The binder covers a patch of the sporulation protein YqfC, from Eubacteriales, made mostly of strands, where aromatic and aliphatic side chains lie among polar and charged ones. Every structure and binding outcome here is computed rather than measured, and may be mistaken.

The target sequence is: MKKNKTKNILIKSIKKGLTEGIELPNEIVLNIPLITIIGKNKIVIENFKNIVQYSNENIKVNTSCGIFEIVGKSLFLKELNKNKILIKGILKQFEFM

The starting binder, a nanobody, is: QVQLVESGGGLVQAGGSLRLSCAASGSISSLLQMGWYRQAPGKERELVAAINLGSGVTYYADSVKGRFTISRDNAKNTVYLQMNSLKPEDTAVYYCAAFDLRDNRFYWGQGTQVTVSS

Folding the sequences together gives this model.
């Protein structure tokens, strides 16, 4: 399984959050998902629409940028607040569909 | 709607055991995950243990592995947290939570206090 897609998504998400967060209008910040990937075992998703699929191997999250898919093992959801979830588990692949 | 009712909290000496129960009622057919969170004063809420209601696969925070066990009854509408070898740092309000796919939200119980004295 190739990791190039996963690495590219992570780098983009970090750069976009850091580069654009200082002076972005509130409407843009609130409407765009902020996805933070921490190591190989945690993904935080903020400003998502809804969860459309959940299993221990596959989670799909609907966002304004499309469906974000997470593939892994022993995936579990943790609610951080109403607009912010944490996905824990063994992360293998993630991408926008 | 889903209602969650916790029970089993209390005061216990370090090294002791408690068993928490969480009974789910209401429209529970689409619950996919149940688990236990805890929150000590001045600290963030921490996911302690969870179980996938379909597969039975479990999750434990590192701080409780080997000491705590999550399980469910045969009816699959009650989950338990067996807490062994309790330490003062386990002192917190323990909350039952369930994720419902149909409603696309977490439901929460009111919490039960666990106090571990040294």
């Amino acid at each position: 399984m190739k990791k190039n897609k996963t690495k590219n998504i992570l780098i983009k998400s970090i750069k976009k959050g850091l580069t654009e967060g200082i002076e972005l209008p509130n409407e843009i910040v609130l409407n765009i998902p902020l996805i933070t990937i921490i190591g190989k075992n945690k993904i935080v998703i903020e400003n998502f629409k809804n969860i459309v699929q959940y299993s221990n191997e596959n989670i799909k999250v609907n966002t304004s940028c499309g469906i974000f898919e997470i593939v892994g093992k022993s995936l579990f959801l943790k609610e951080l607040n109403k607009n912010k979830i944490l996905i824990k588990g063994i992360l293998k692949q993630f991408e926008f569909m | 709607q889903v209602q969650l009712v916790e029970s089993g909290g209390g005061l216990v000496q370090a090294g002791g055991s408690l068993r928490l129960s969480c009974a789910a009622s209401g429209s529970i057919s689409s619950l996919l995950q149940m688990g236990w969170y805890r929150q000590a004063p001045g600290k963030e809420r921490e996911l302690v243990a969870a179980i996938n209601l379909g597969s039975g696969v479990t999750y434990y925070a590192d701080s409780v592995k080997g000491r705590f066990t999550i399980s469910r009854d045969n009816a699959k509408n009650t989950v338990y947290l067996q807490m062994n070898s309790l330490k003062p740092e386990d002192t917190a309000v323990y909350y039952c939570a369930a994720f419902d796919l149909r409603d696309n939200r977490f439901y929460w119980g009111q919490g039960t206090q666990v106090t571990v004295s040294s």

Numbering runs sequentially along each chain, not by an antibody scheme. All mutations are in the binder, and each variant is built on and compared with the best design so far.

Would dropping F99V from the panel mean missing a better predicted binder? No, predicted binding declines. In the binder's CDR3 loop, F99 rests against target I51 and L77, and with valine there is no reliable model of the complex. Valine is also hydrophobic, but is probably too short to fill the ring's space. The starting design stays.

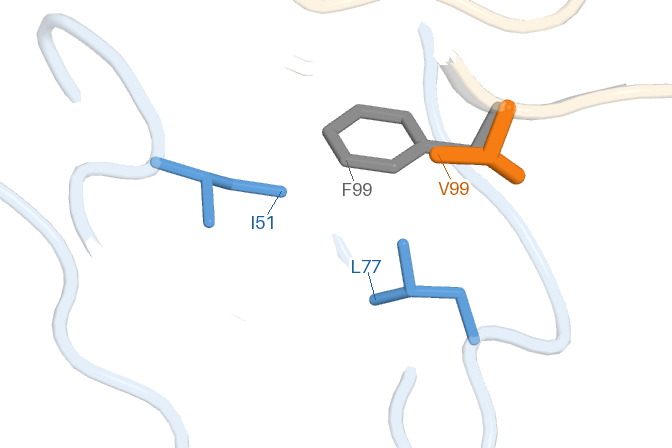
F99V is shown beside target I51 and L77, with the old side chain gray, the new one orange and target residues blue. These views use one predicted model apiece and draw its polar contacts as dashes; the description keeps to bonds found in a majority of the models.

Does Q33T with N104L weaken or strengthen predicted binding? It weakens it greatly. Binder Q33, in CDR1, hydrogen-bonds to target Y54 and the backbone of L77, while binder N104, in CDR3, bonds to the backbone of target I51. Threonine has less reach than glutamine, and leucine's side chain cannot hydrogen-bond. Either could be responsible, and the variant cannot be placed with confidence.

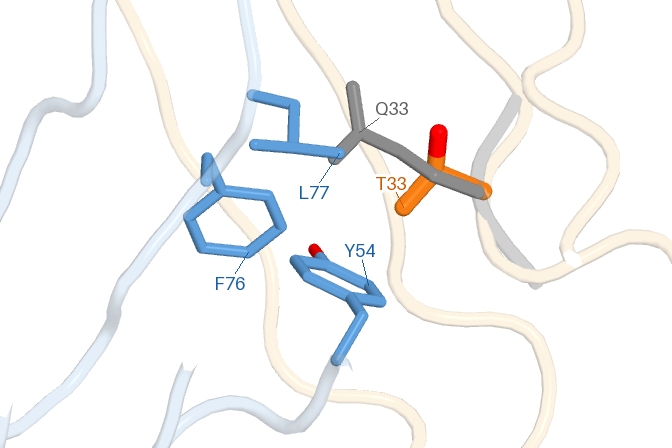
Q33T is overlaid on the earlier design's pose, with target Y54, F76 and L77.

Is predicted binding lower or higher after F99Y and L101Y? Much lower, with no dependable pose. Both CDR3 residues originally touch target I51. The mutations bring hydroxyl groups, and extra bulk at binder position 101, to a hydrophobic contact that may have little room for either.

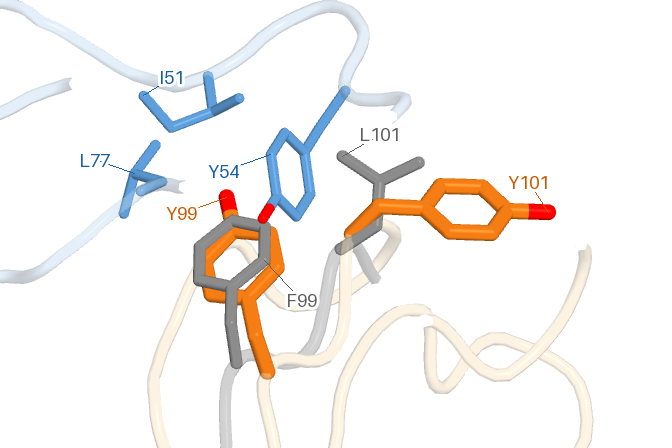
F99Y and L101Y appear with target I51, Y54 and L77.

Does the variant with I51F and F106N weaken or strengthen the modelled association? It does neither, so it is not adopted. Binder position 51, in CDR2, only grazes target F76 with either side chain. In CDR3, F106 lies against target L77, K78 and E79, whereas asparagine just brushes L77 and L80. Some hydrogen bonds to target E79 and K88 go, but binder F99 gains contact with target Y54 and L80, which may compensate.

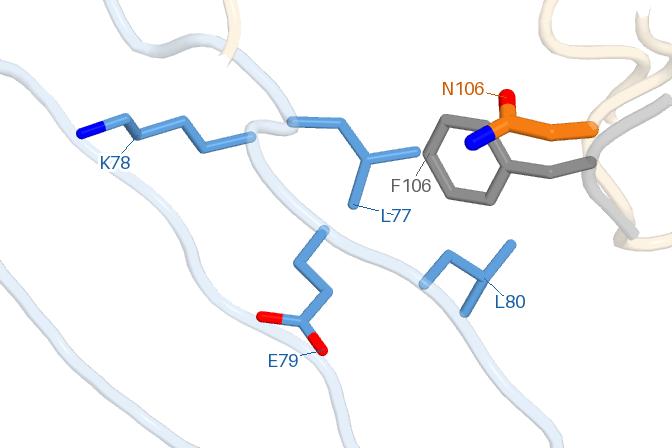
F106N is shown with target L77, K78, E79 and L80.

Any predicted binding penalty from L32N and A50L? Yes, a large one, and the pose becomes uncertain. Binder L32, in CDR1, sits against target Y54, and binder A50, in CDR2, against target F76. Asparagine may be too polar for the first ring, or leucine too large beside the second.

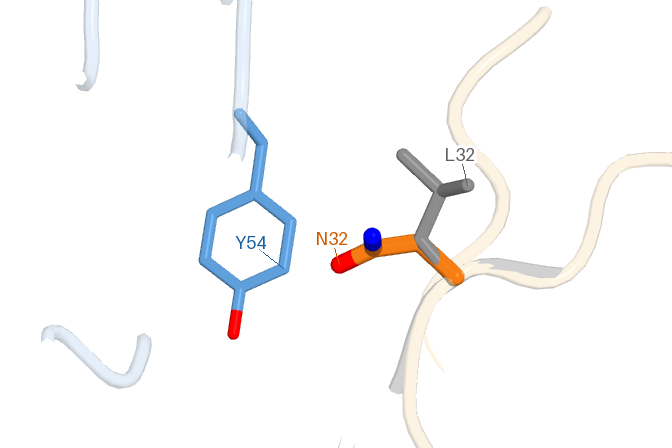
L32N is overlaid on the earlier design's pose, next to target Y54.

Would leaving out Q33I with S55E mean missing a better predicted binder? No, predicted binding falls steeply, and no convincing pose emerges. Isoleucine cannot make the side-chain hydrogen bonds of binder Q33. In CDR2, the small S55 hydrogen-bonds to target N56, an arrangement that a long, charged glutamate might also upset.

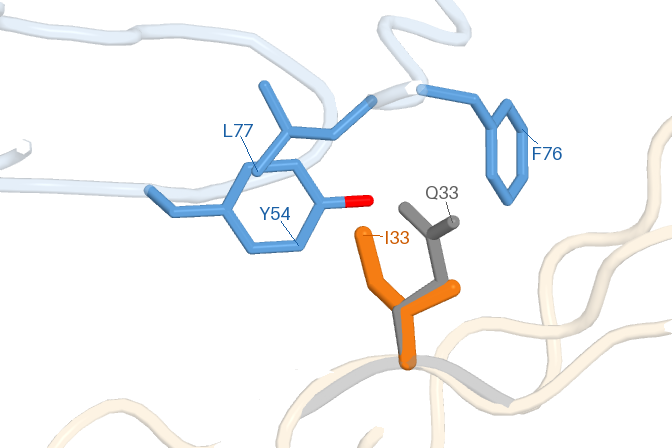
Q33I is overlaid on the earlier design's pose, with target Y54, F76 and L77.

Does S55L with F106W weaken or strengthen predicted binding? It weakens it sharply. Leucine removes the hydroxyl that bonds to target N56, and tryptophan needs more room beside target L77, K78 and E79. Without a trustworthy pose, these remain two possible causes.

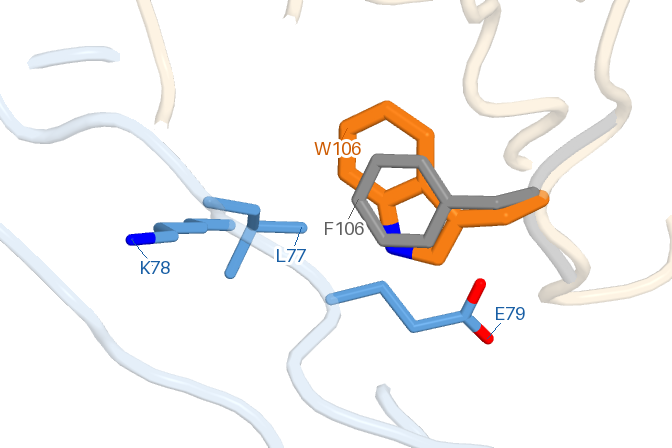
F106W is overlaid on the earlier design's pose, with target L77, K78 and E79.

Is predicted binding lower or higher after G54L and Y59D? Higher, and both CDR2 mutations are carried forward. Binder position 54 has no consistent target contact before or after. Binder D59 still touches target F76 and K88, and replaces tyrosine's hydrogen bond to K88 with a salt bridge. Pairing opposite charges is a plausible reason for the gain, though G54L could contribute through loop shape.

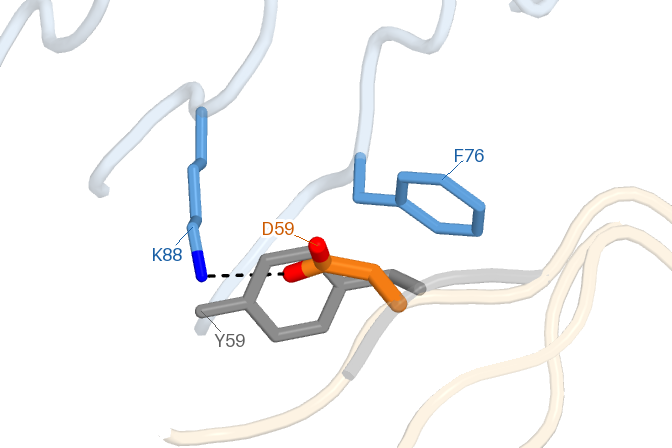
Y59D is shown with target F76 and K88.

Does the variant with A50Y and N52T weaken or strengthen the modelled association? It weakens it greatly, leaving the binder's placement unresolved. Tyrosine may crowd target F76 where a small alanine fitted. Nearby in CDR2, threonine replaces an asparagine that meets target N56, so the effect cannot be assigned to one mutation.

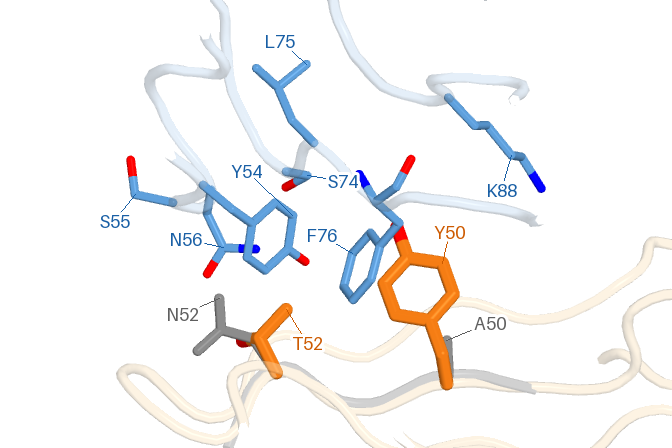
N52T and A50Y are overlaid on the earlier design's pose, with target Y54, S55, N56, S74, L75, F76 and K88.

Any predicted binding penalty from I51A and L101Y? Yes, a heavy one, with no reliable pose. Binder I51 hardly reaches target F76, but shrinking it could loosen the nanobody's own packing. Tyrosine at binder position 101 may fit target I51 less well than leucine, although it is again not tested alone.

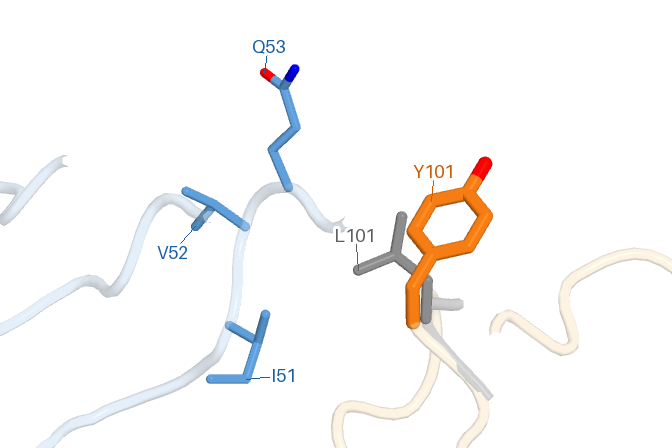
L101Y is overlaid on the earlier design's pose, with target I51, V52 and Q53.

Would dropping D100S from the panel mean missing a better predicted binder? Yes, it is predicted to bind better, and it joins the best design so far. Neither side chain at this CDR3 position makes lasting contact with the target. Its neighbors do gain contacts, F99 with target Y54 and L101 with target V52. The effect seems indirect: a smaller, uncharged residue may let the loop settle more favorably.

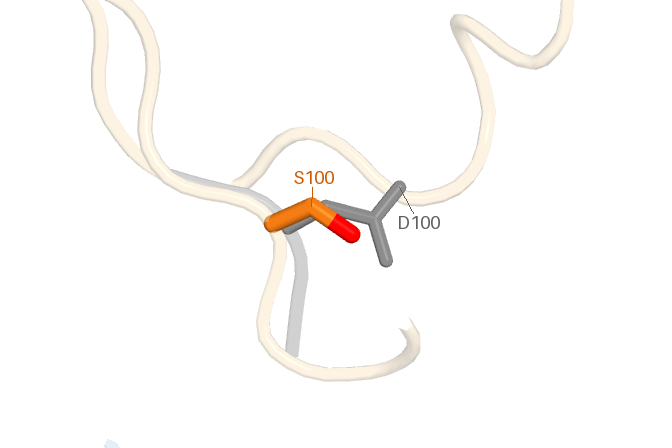
D100S is shown with no target residue close enough to draw.

Does L32M with N104T weaken or strengthen predicted binding? It strengthens it, and both are kept. Methionine preserves leucine's contact with target Y54. Threonine retains the contacts with target N50 and I51, including the backbone hydrogen bond, and adds L80, which binder F99 and F106 now touch too. Contacts are lost at target V52, F76 and K78, but fuller coverage of the hydrophobic L80 may outweigh them. Neither mutation's share is isolated.

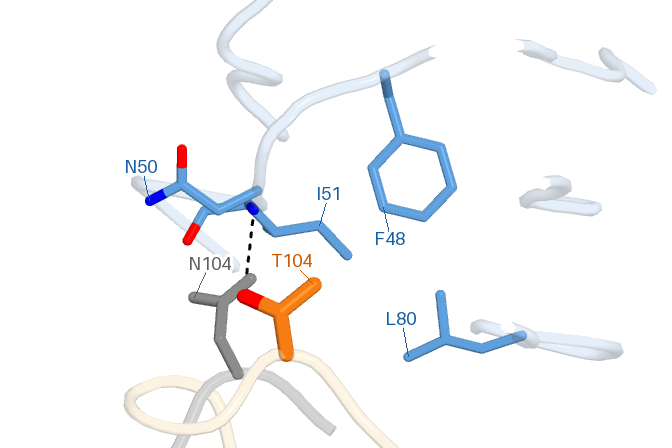
N104T is shown with target F48, N50, I51 and L80.

Is predicted binding lower or higher after L101T and F106V? Far lower, and the model finds no secure pose. Both mutations shrink CDR3 side chains, one facing target I51 and the other target L77, E79 and L80. Lost hydrophobic surface may matter, but the earlier variant containing F106N held steady, so losing that ring is not a sufficient explanation.

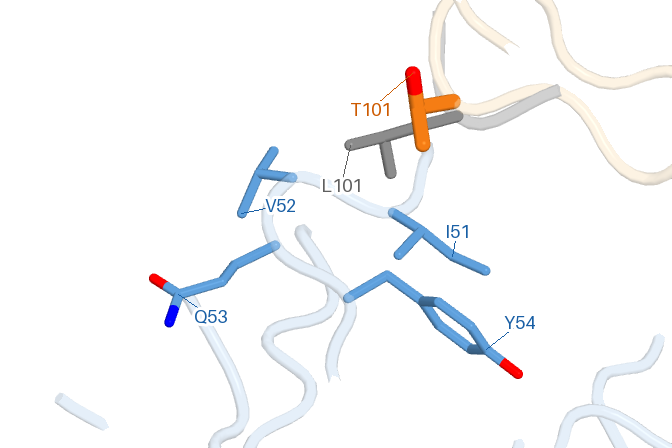
L101T is overlaid on the earlier design's pose, with target I51, V52, Q53 and Y54.

Does the Q33Y variant weaken or strengthen the modelled association? It weakens it greatly, and no credible pose remains. This mutation comes alone, so the loss traces to binder position 33. Glutamine's slender side chain and amide seem suited to bonding with both target Y54 and the L77 backbone, a role that a bulky ring, like the shorter threonine and isoleucine, probably cannot fill.

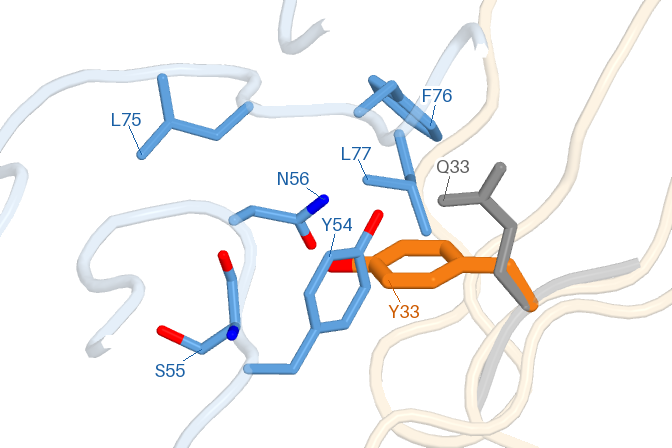
Q33Y is overlaid on the earlier design's pose, with target Y54, S55, N56, L75, F76 and L77.

Any predicted binding penalty from V57F and T104N? Yes, a large one. In CDR2, valine touches target N56 and F76, whereas phenylalanine keeps only N56. Restoring asparagine at binder position 104 preserves the bond to the target I51 backbone, but this residue, F99 and F106 all lose target L80. Renewed contacts with target K78 and E79 apparently do not make up for it.

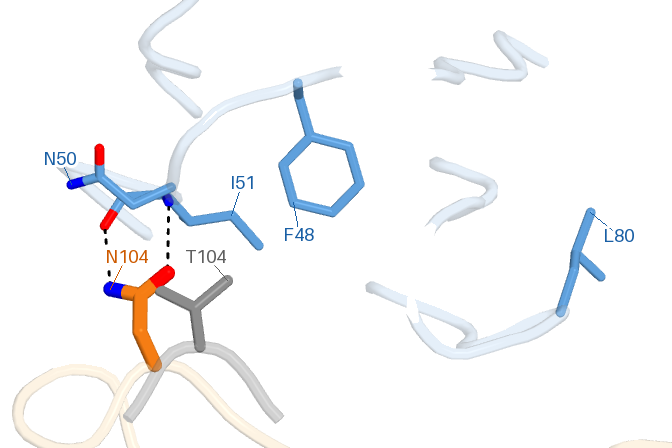
T104N is shown with target F48, N50, I51 and L80.

Would leaving out N52D with F99Y mean missing a better predicted binder? No, predicted binding drops sharply, and the pose is in doubt. Aspartate puts a charge beside the neutral target N56. Tyrosine adds a hydroxyl to the ring that now meets target I51, Y54, L77 and L80. Either group could be costly to bury without a partner.

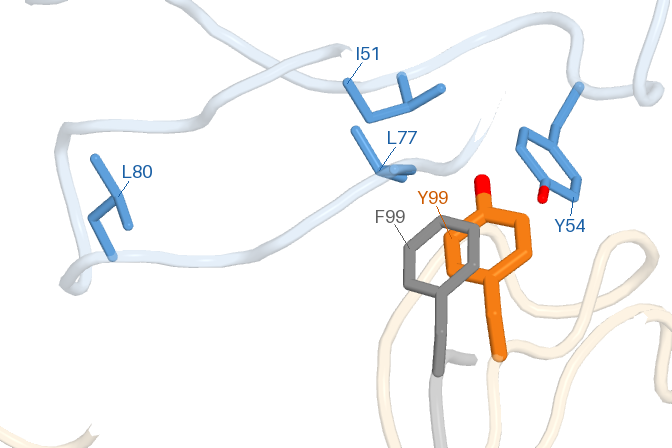
F99Y is shown with target I51, Y54, L77 and L80.

Does F99L weaken or strengthen predicted binding? It weakens it greatly. Leucine still touches target Y54 and L77 but no longer reaches I51 or L80. Binder T104 also loses target N50 and its bond to the I51 backbone. Together with F99V, this suggests that being hydrophobic is not enough: the broad ring spans the patch and may help position the rest of CDR3.

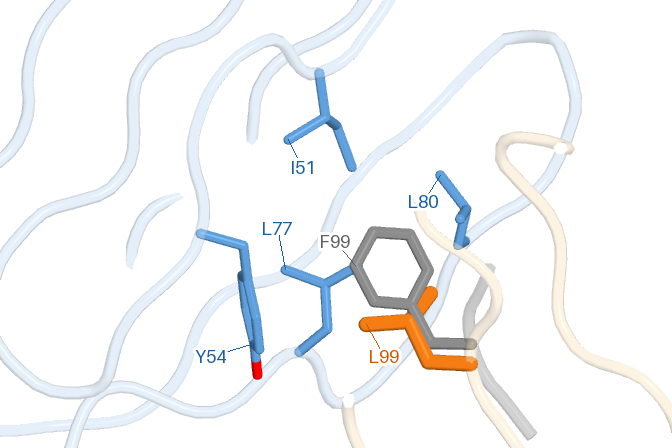
F99L is shown with target I51, Y54, L77 and L80.

Is predicted binding lower or higher after V57D and T104N? Much lower. Aspartate keeps contact with target F76 and hydrogen-bonds to target N56, but binder N52 and S55 lose their hold on N56. Binder position 104 again loses target L80. The new bond may simply displace existing interactions, though valine's replacement cannot be separated from T104N.

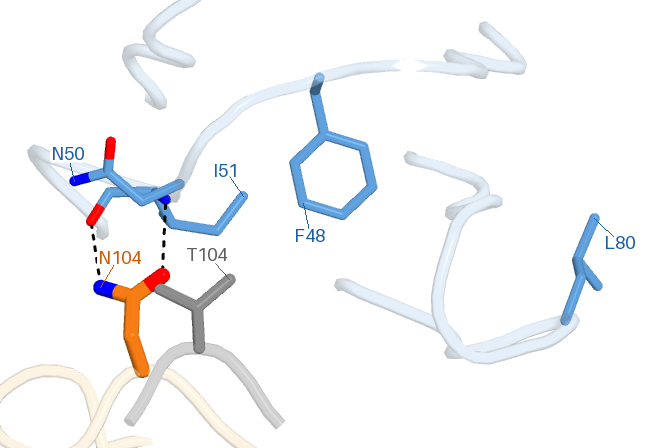
T104N appears with target F48, N50, I51 and L80.

The best design overall carries L32M, G54L, Y59D, D100S and N104T. It has a confidently modelled interface and is predicted to bind far better than the starting nanobody.

Its sequence is: QVQLVESGGGLVQAGGSLRLSCAASGSISSLMQMGWYRQAPGKERELVAAINLLSGVTDYADSVKGRFTISRDNAKNTVYLQMNSLKPEDTAVYYCAAFSLRDTRFYWGQGTQVTVSS

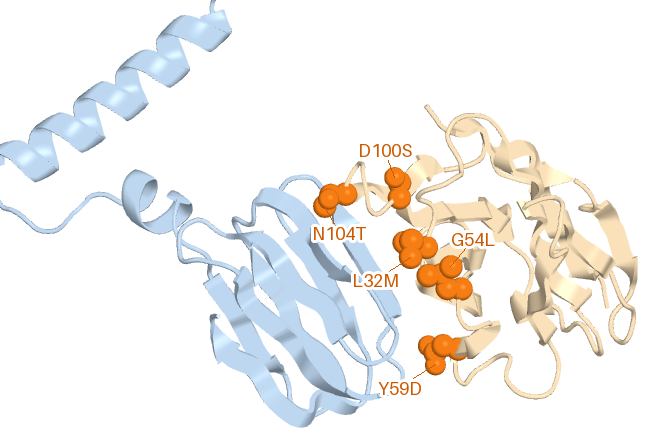
The whole final complex is shown with the target pale blue, the binder pale orange and the side chains that differ from the start as orange spheres.

The predictions favor a binder that covers the target's hydrophobic strands and hydrogen-bonds to their exposed backbone. The clearest preferences, supported by single mutations, are phenylalanine at binder position 99, spanning target I51, Y54, L77 and L80, and glutamine at 33, bonding to target Y54 and the L77 backbone. Serine is favored over aspartate at binder position 100, probably through its effect on the loop.

Evidence from paired mutations is less certain. It favors aspartate at binder position 59 opposite target K88, threonine at 104 beside target I51 and L80, methionine at 32 against target Y54, and leucine at 101 against target I51. Around target F76 and N56, it favors keeping the binder's compact A50 and V57 and its neutral, polar N52 and S55. Binder F106 helps cover target L80 but may be replaceable.

The predictions argue against smaller aliphatic residues at binder position 99 and against giving up the glutamine at 33. More tentatively, they discourage tyrosine at 99 or 101, extra bulk facing target F76, and negative charge beside target N56.